Nanobody design against a bacterial HTH araC/xylS-type domain-containing protein

Target sequence: MSIQLKQLGFELLDDTRKQQIEKIKSVVIEHVHYSTDKKFPFAEIISKALHKEYSQLSKLFSETEGVTIEHYVIIQKIEKAKELLAYNEMNLNEISFKLGYSSVAHLSTQFKKVTGFTPSQFKAQGIHLRKSISDL

Starting nanobody, numbered sequentially like the target: QVQLVESGGGLVQAGGSLRLSCAASGSISYNYSQGWYRQAPGKQRELVATIDTLGNELYADSVKGRFTISRDNAKNTVYLQMNSLKPEDTAVYYCRHLATVRGTLGYYWGQGTQVTVSS

Co-folded model of the target and the binder:
């Protein structure tokens, strides 16, 4: 009965594939958002965590999620960078270092490709909005 | 909240063409990947095509050379040009975004548009 609804309105992975996808995401999120380790050899870490060849996991992830694991890592770094910019406690050099970018220029280029704004443009929008609210 | 609205589906003869559009409304902060999935009766939903922020395109093998994904970021719209349509392309086509909405990174789906290819 529910198979018809799942085939028409929902996509289901089998339990094993769902577990693999969620584990890959969890590994990436943990290292990008919560680890103190600036280096993230994600292919090695993911392969070891799931006890499978990275090429198999990369293919599964791409076919299911519609983005590569590599791009997912970039997305997570950019989300963290946005958070750090919003808190206004770190400068761009500190953020670049924390997230494992080689330079502010590297972070800025990637940030702009992904969001459409440089980190400075993003930060300025947030500061401008805060000043407007407090002036009311 | 985000609403994705597909359009351009319908009935078409084999060998014909259709262009699907997916317009996004609401407050999308950042859209990392946009794409199309499809589900035929009795089958699992499958990837058709995606385009990421770096311009990388992914296509299912069954549609390579016949389908082309594109986007207009100014209109928050993603397109699927479907050429040389075959009866096996008959399915409900779903738009999907991987995006951040109100600080939450997630997958956001449209309600789907029917494409029917008759022989």
């Amino acid at each position: 009965m529910s198979i018809q609804l799942k085939q028409l309105g929902f996509e289901l992975l089998d339990d094993t594939r769902k577990q693999q996808i969620e584990k890959i995401k969890s590994v990436v999120i943990e290292h990008v958002h919560y680890s103190t380790d600036k280096k993230f050899p994600f292919a090695e870490i993911i392969s070891k965590a799931l006890h499978k060849e990275y090429s198999q996991l990369s293919k599964l992830f791409s076919e299911t999620e519609g983005v590569t694991i590599e791009h997912y890592v970039i997305i997570q770094k950019i989300e963290k960078a946005k958070e750090l910019l919003a808190y206004n406690e770190m400068n761009l050099n500190e953020i670049s270092f924390k997230l494992g970018y080689s330079s502010v220029a590297h972070l800025s280029t990637q940030f702009k490709k992904v969001t459409g704004f440089t980190p400075s443009q993003f930060k300025a929008q947030g500061i401008h909005l805060r000043k407007s609210i407090s002036d009311l | 909240q985000v609403q994705l609205v597909e359009s351009g589906g319908g009935l078409v003869q084999a060998g014909g063409s259709l262009r699907l559009s997916c317009a996004a409304s609401g407050s999308i902060s950042y859209n990392y990947s946009q794409g199309w999935y499809r589900q035929a009766p009795g089958k699992q939903r499958e990837l058709v095509a995606t385009i990421d922020t770096l311009g990388n395109e992914l296509y299912a093998d069954s549609v390579k050379g016949r389908f082309t994904i594109s986007r207009d970021n100014a209109k928050n719209t993603v397109y699927l040009q479907m050429n040389s349509l075959k009866p096996e392309d008959t399915a409900v086509y779903y738009c999907r975004h991987l995006a951040t909405v109100r600080g939450t990174l997630g997958y956001y789906w449209g309600q789907g548009t029917q494409v029917t290819v008759s022989s």

All structures and binding outcomes described here were predicted by computation, not measured.

The first trial combined S33A in CDR1 with L54F in CDR2, and predicted binding was improved. Ser33 had hydrogen-bonded to the backbone of target Gly66, whereas alanine only grazed that region. Phe54 kept the leucine's contacts with target His71 and Lys113 and also reached Val114, plausibly because the broad ring covered more surface. The pose shifted as well, and neither change could be credited alone. The pair became the working design.

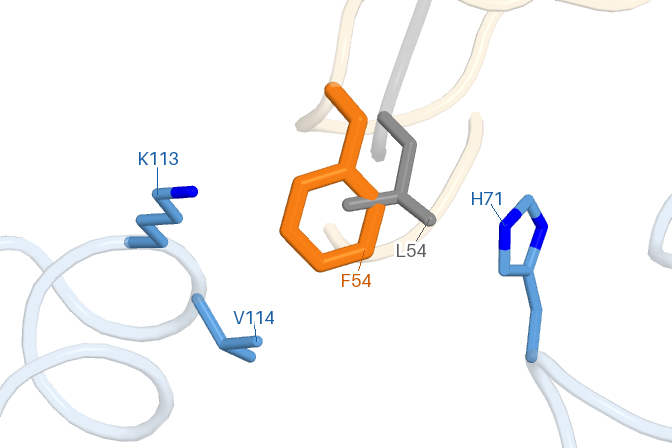
L54F beside target His71, Lys113 and Val114, with the old side chain in gray, the new one in orange and target residues in blue. Only one of the repeated predictions is pictured each time, with dashes for its possible hydrogen bonds; the text goes by what most predictions agree on, which may be fewer bonds.

L105D in CDR3 was predicted to be severely damaging and was discarded. Leu105 had rested against target Ile75, Glu79 and Leu136, and with aspartate the binder could not be placed with confidence. Putting a negative charge against hydrophobic side chains and a glutamate was probably costly.

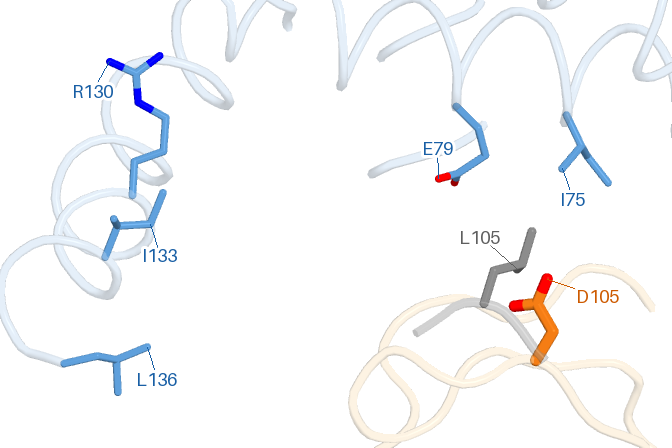
L105D with target Ile75, Glu79, Arg130, Ile133 and Leu136.

F54K together with T100S in CDR3 ranked far worse, and neither was kept. Lys54 made no lasting contact where the ring had lain against target His71, Lys113 and Val114, while Ser100 preserved the threonine's hydrogen bond to target Glu79. The pose moved, and binder Tyr30 left target Lys82 and Phe122 for Val114. Loss of the ring's packing seemed the likelier cause.

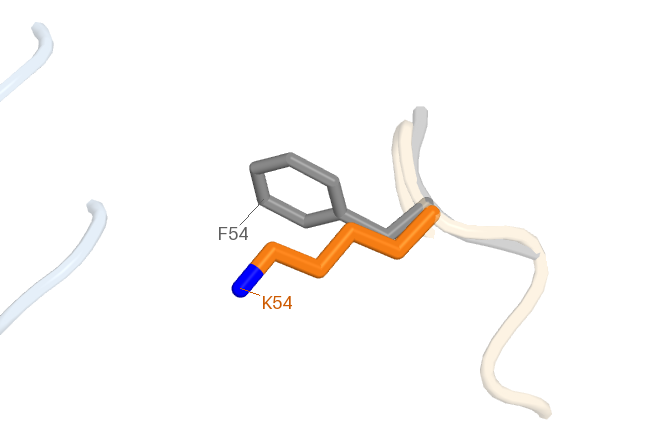
F54K, with the old binder laid onto the new pose and no target residue near enough to be drawn.

G103D in CDR3 was predicted to be neutral. Neither glycine nor aspartate touched the target consistently, which may explain the tolerance. Binder Tyr37 gained a hydrogen bond to the backbone of target Glu65 without evident benefit, and the working design kept glycine.

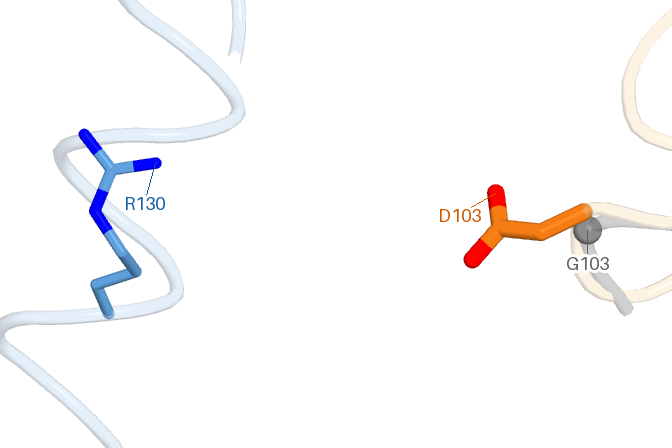
G103D near target Arg130.

The next trial paired T53I in CDR2 with T100S and was predicted to boost binding. Thr53 had only brushed target Lys113 and Val114, whereas isoleucine settled against Val114, a natural hydrophobic partner. Ser100 still hydrogen-bonded to target Glu79, and binder Leu58 gained contact with target Gly66. Both changes entered the working design, with their separate contributions unresolved.

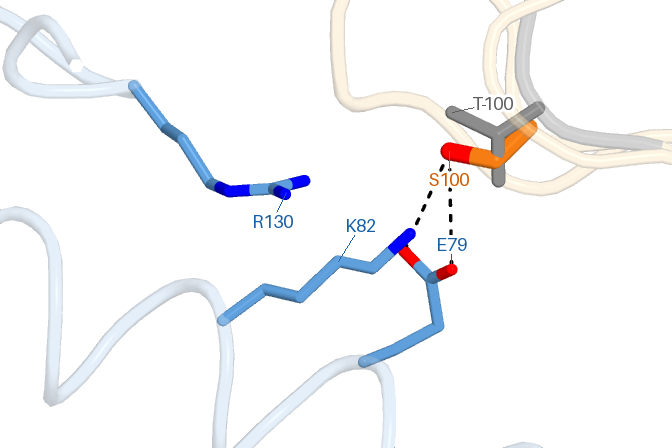
T100S with target Glu79, Lys82 and Arg130.

Y32N in CDR1 with L58F in CDR2 was predicted to be strongly deleterious, so both were dropped. Tyr32 had packed against target Ile75, Glu79 and Val114 and hydrogen-bonded to Glu79 and Lys82. Leu58 had lain along target Ser62, Gly66 and Val67. The variant had no reliable pose. Asparagine was probably too short to do the tyrosine's work, though phenylalanine may also have crowded the target loop.

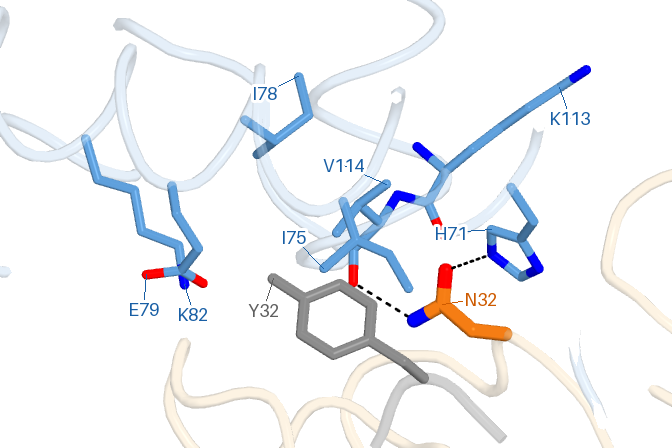
Y32N with target His71, Ile75, Glu79, Lys82 and Val114 among the surrounding residues.

With F54S and G103E, predicted binding was greatly reduced. Phe54 by now covered target His71, Ile74 and Val114, but serine scarcely reached Lys113. Glu103 formed a salt bridge with target Arg130, replacing the glycine's backbone hydrogen bond to that residue. Binder Asn56 and Leu58 lost touch with target His71 and Val67, respectively. The salt bridge apparently could not offset the lost packing, and the pair was set aside.

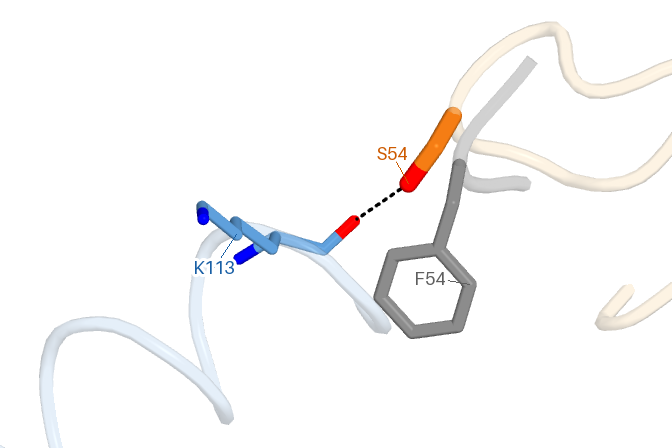
F54S near target Lys113, with the old binder laid onto the new pose.

F54R plus Y107E in CDR3 ranked much worse and was not retained. No dependable pose remained. Arginine replaced the ring on target His71, Ile74 and Val114 with a charged group. Glutamate replaced a tyrosine that had hydrogen-bonded to target Lys25 and Glu65, and may have been repelled by the latter. Either change could have been responsible.

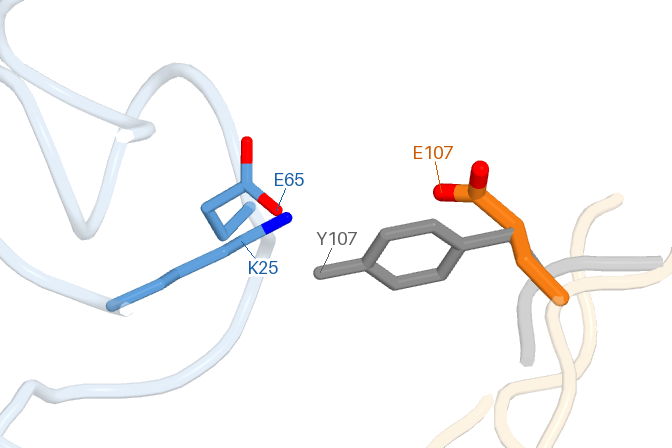
Y107E with target Lys25 and Glu65, the variant laid onto the earlier design's pose.

F54L alone was predicted to diminish binding. Leucine leaned on target Lys113 instead of His71, Ile74 and Val114, and a new contact between binder Leu47 and target Gly66 did not compensate. This isolated reversal suggested that the site rewarded the ring's size and shape as well as its hydrophobicity. Phe54 stayed.

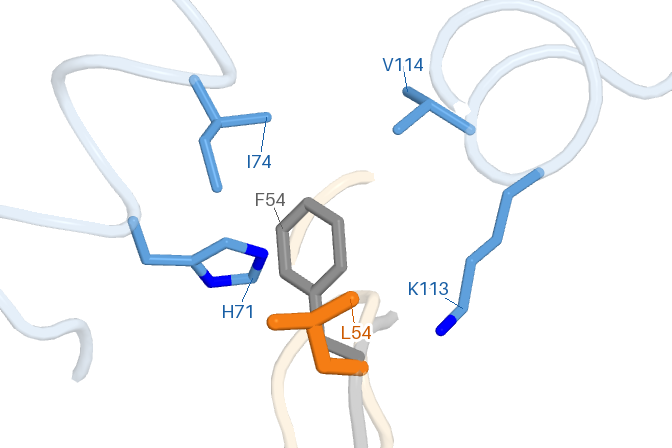
F54L with target His71, Ile74, Lys113 and Val114.

Y30F in CDR1 left predicted binding essentially unchanged. Phenylalanine lay against target Lys82, Thr115 and Phe122 just as tyrosine had, so the tyrosine hydroxyl appeared to contribute little. The working design kept Tyr30.

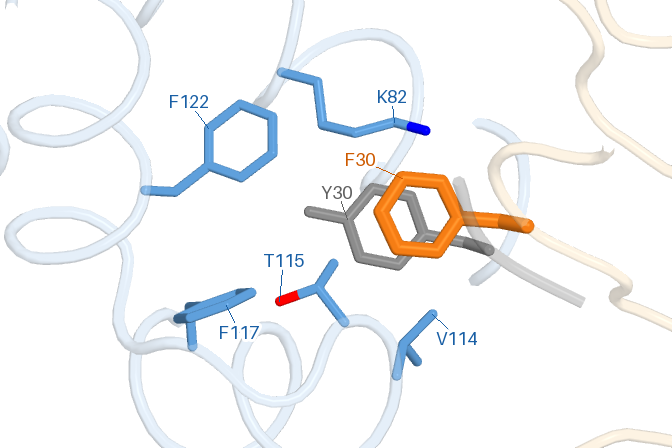
Y30F with target Lys82, Val114, Thr115, Phe117 and Phe122.

N56R in CDR2 combined with L98I in CDR3 was predicted to be deleterious. Arg56 hydrogen-bonded to target His71, which asparagine had packed against, and Ile98 kept the leucine's contact with target Val67. Binder Asp52 gained packing against His71, but binder Phe54 lost target Val114. The long arginine may have disturbed the ring's seating, although its effect was not isolated. Neither change was adopted.

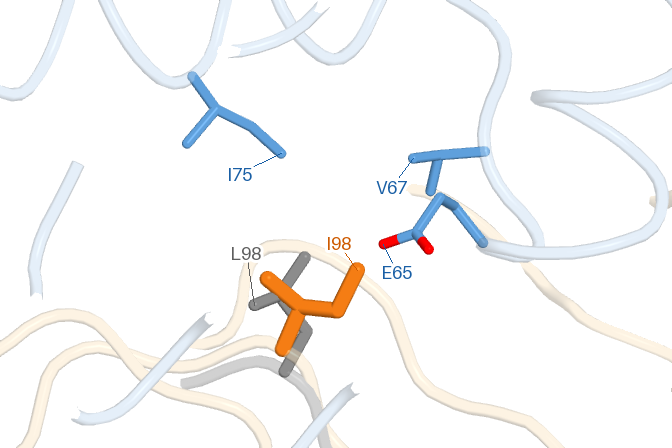
L98I with target Glu65, Val67 and Ile75.

I53S was predicted to be tolerated, with no real gain or loss. Serine traded the isoleucine's packing on target Val114 for a hydrogen bond to target His71. Binder Asp52 switched from hydrogen bonding to packing against that histidine, binder Asn56 lost contact with it, and binder Ser100 lost its bond to target Glu79. Position 53 thus seemed able to serve in either a polar or a hydrophobic role. Isoleucine was retained.

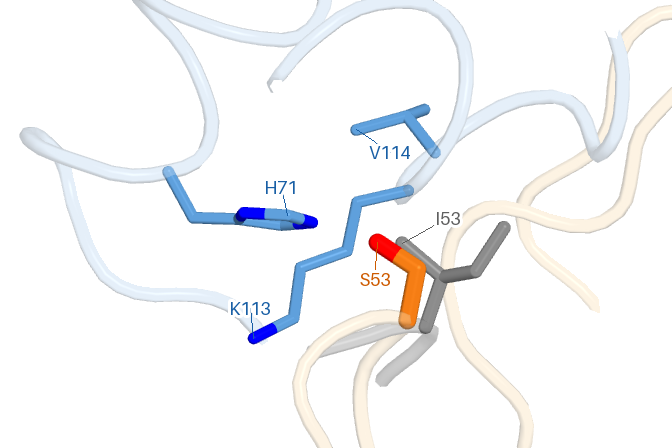
I53S with target His71, Lys113 and Val114.

L58H with G103H ranked worse and was left out. His58 did not maintain the leucine's contacts with target Ser62, Gly66 and Val67. His103 merely skimmed target Glu79, and the backbone bond to target Arg130 was gone. Binder Asp52 and Ile53 gained packing around target His71, but binder Tyr37 and Thr50 lost their hydrogen bonds to the backbone of target Thr64 and Gly66, and binder Leu47 left target Glu63. The hold on this stretch of the target appeared to have loosened.

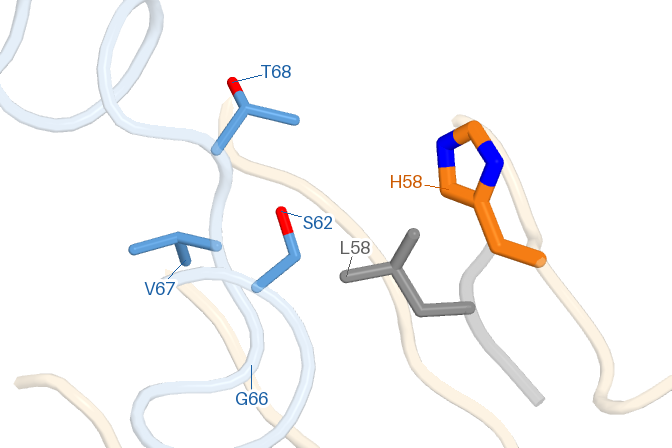
L58H with target Ser62, Gly66, Val67 and Thr68.

Y32S and F54A together were predicted to diminish binding drastically, and the working design stood. Small side chains replaced both the ring on target Ile75, Glu79 and Val114 and the ring on target His71, Ile74 and Val114. No credible pose was found, probably because so much hydrophobic contact was removed at once.

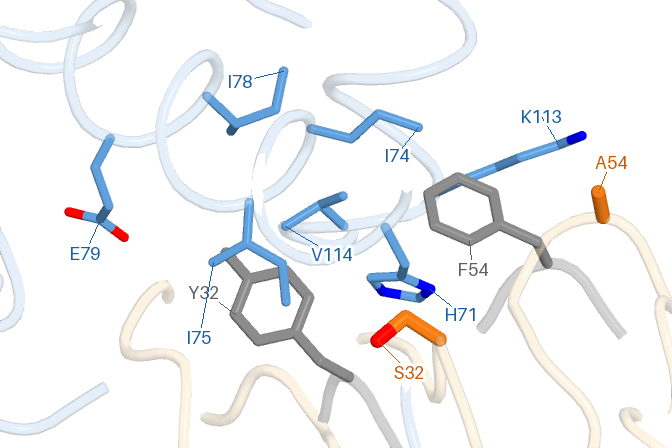
Y32S and F54A with target His71, Ile74, Ile75, Glu79 and Val114 among the surrounding residues.

For I53P with F54L, predicted binding was reduced. Proline made only glancing contact with target Lys113 and Val114, where isoleucine had packed against the valine. Leu54 again left target His71, Ile74 and Val114 for Lys113, and binder Leu105 lost target Glu79. Since F54L had ranked worse by itself, any added cost of proline was unclear. Both were dropped.

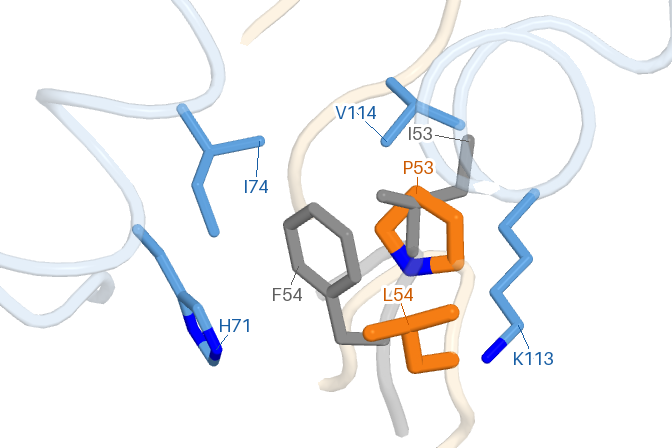
F54L and I53P with target His71, Ile74, Lys113 and Val114.

Y30T was predicted to be advantageous. Threonine gave up the ring's packing against target Lys82, Thr115 and Phe122, and instead hydrogen-bonded to Lys82 and rested on Val114. Its short side chain, bearing both a hydroxyl and a methyl group, seemed to suit this mixed surface better than either aromatic residue. Thr30 joined the working design.

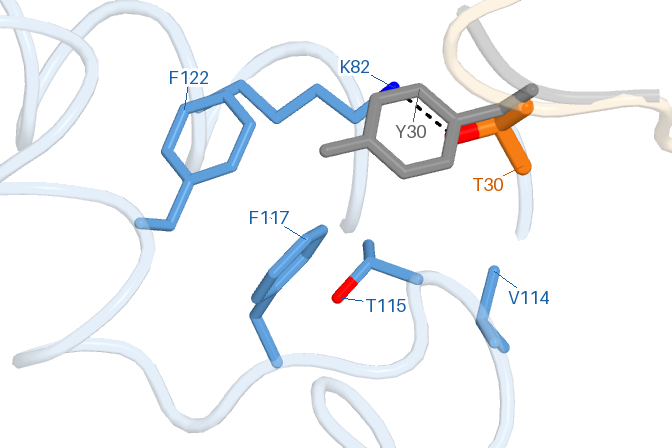
Y30T with target Lys82, Val114, Thr115, Phe117 and Phe122.

T30F with S100T ranked worse, and neither was carried forward. Phe30 returned to target Lys82, Thr115 and Phe122, losing the threonine's hydrogen bond and its contact with Val114. Thr100 bonded to target Glu79 as serine had. Given the earlier single changes at position 30, losing Thr30 was the more plausible explanation.

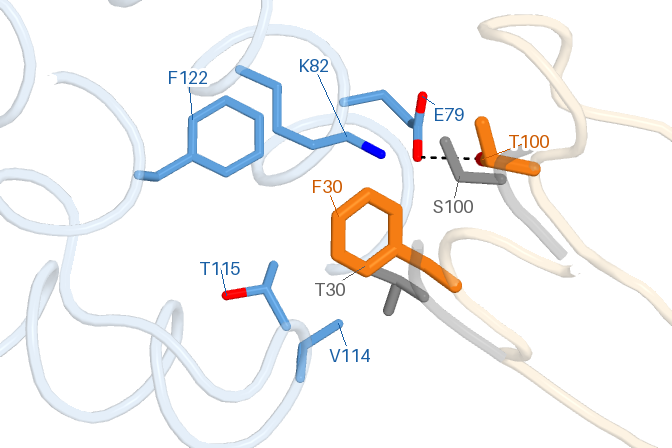
T30F and S100T with target Glu79, Lys82, Val114, Thr115 and Phe122.

T50V in CDR2 with L105V was predicted to be highly damaging and was not kept. Val50 still touched target Gly66 but lacked the hydroxyl that had bonded to its backbone. Val105, though shorter than leucine, still met target Ile75 and Glu79. Binder Leu47 and Leu58 lost target Glu63 and Val67, respectively. The missing hydrogen bond may have loosened the hold on the loop, but a poorer fit at position 105 could not be excluded.

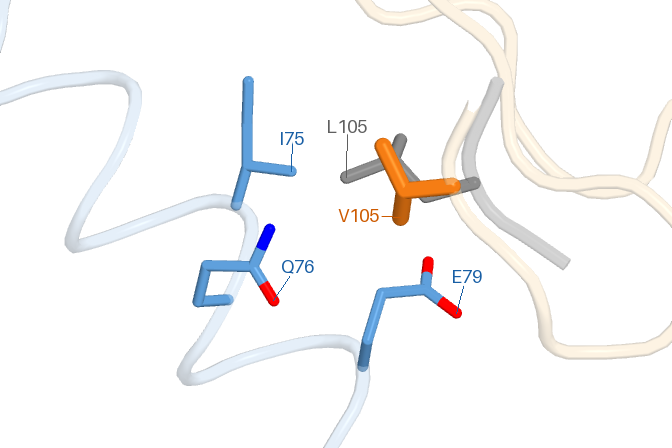
L105V with target Ile75, Gln76 and Glu79.

The best design overall carried Y30T, S33A, T53I, L54F and T100S. It ranked far better than the starting nanobody and had a confidently predicted interface.

Final sequence: QVQLVESGGGLVQAGGSLRLSCAASGSISTNYAQGWYRQAPGKQRELVATIDIFGNELYADSVKGRFTISRDNAKNTVYLQMNSLKPEDTAVYYCRHLASVRGTLGYYWGQGTQVTVSS

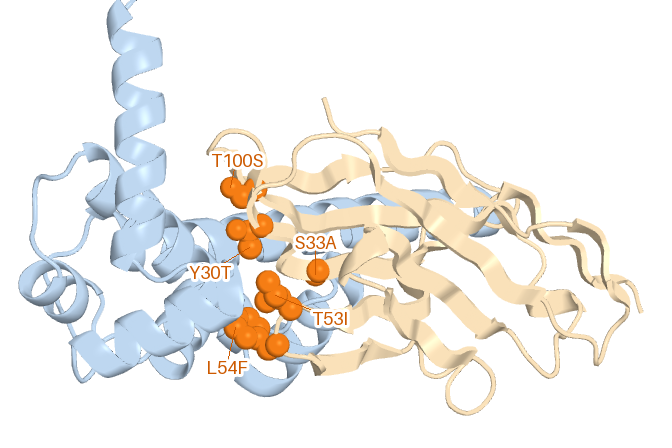
The whole final complex, with the target in pale blue, the binder in pale orange and side chains that differ from the start as orange spheres.

Against this target, the predictions favored hydrophobic cover of the helical surface formed by His71, Ile74, Ile75 and Val114. The best-supported binder choices were phenylalanine at position 54, a leucine rather than an acid at 105, and a small hydroxyl-bearing threonine at 30, beside target Lys82. Binder Tyr32, which combined packing with a hydrogen bond to target Glu79, also appeared central, although it was only replaced alongside other changes.

Around target Ser62 to Val67, the favored designs kept backbone hydrogen bonds from binder Tyr37, Thr50 and Arg96 and packing from binder Leu47, Leu58 and Leu98, with binder Tyr107 linking target Lys25 and Glu65. Binder position 53 accepted isoleucine or serine, and either hydroxyl residue tried at 100 could reach target Glu79. The predictions argued against shrinking or charging the aromatic positions 32, 54 and 107, placing a carboxylate near target Ile75 and Glu79, or giving up the hydroxyl at 50, though much of that evidence came from paired changes. They also gave no support to trading established packing for a new salt bridge at binder position 103.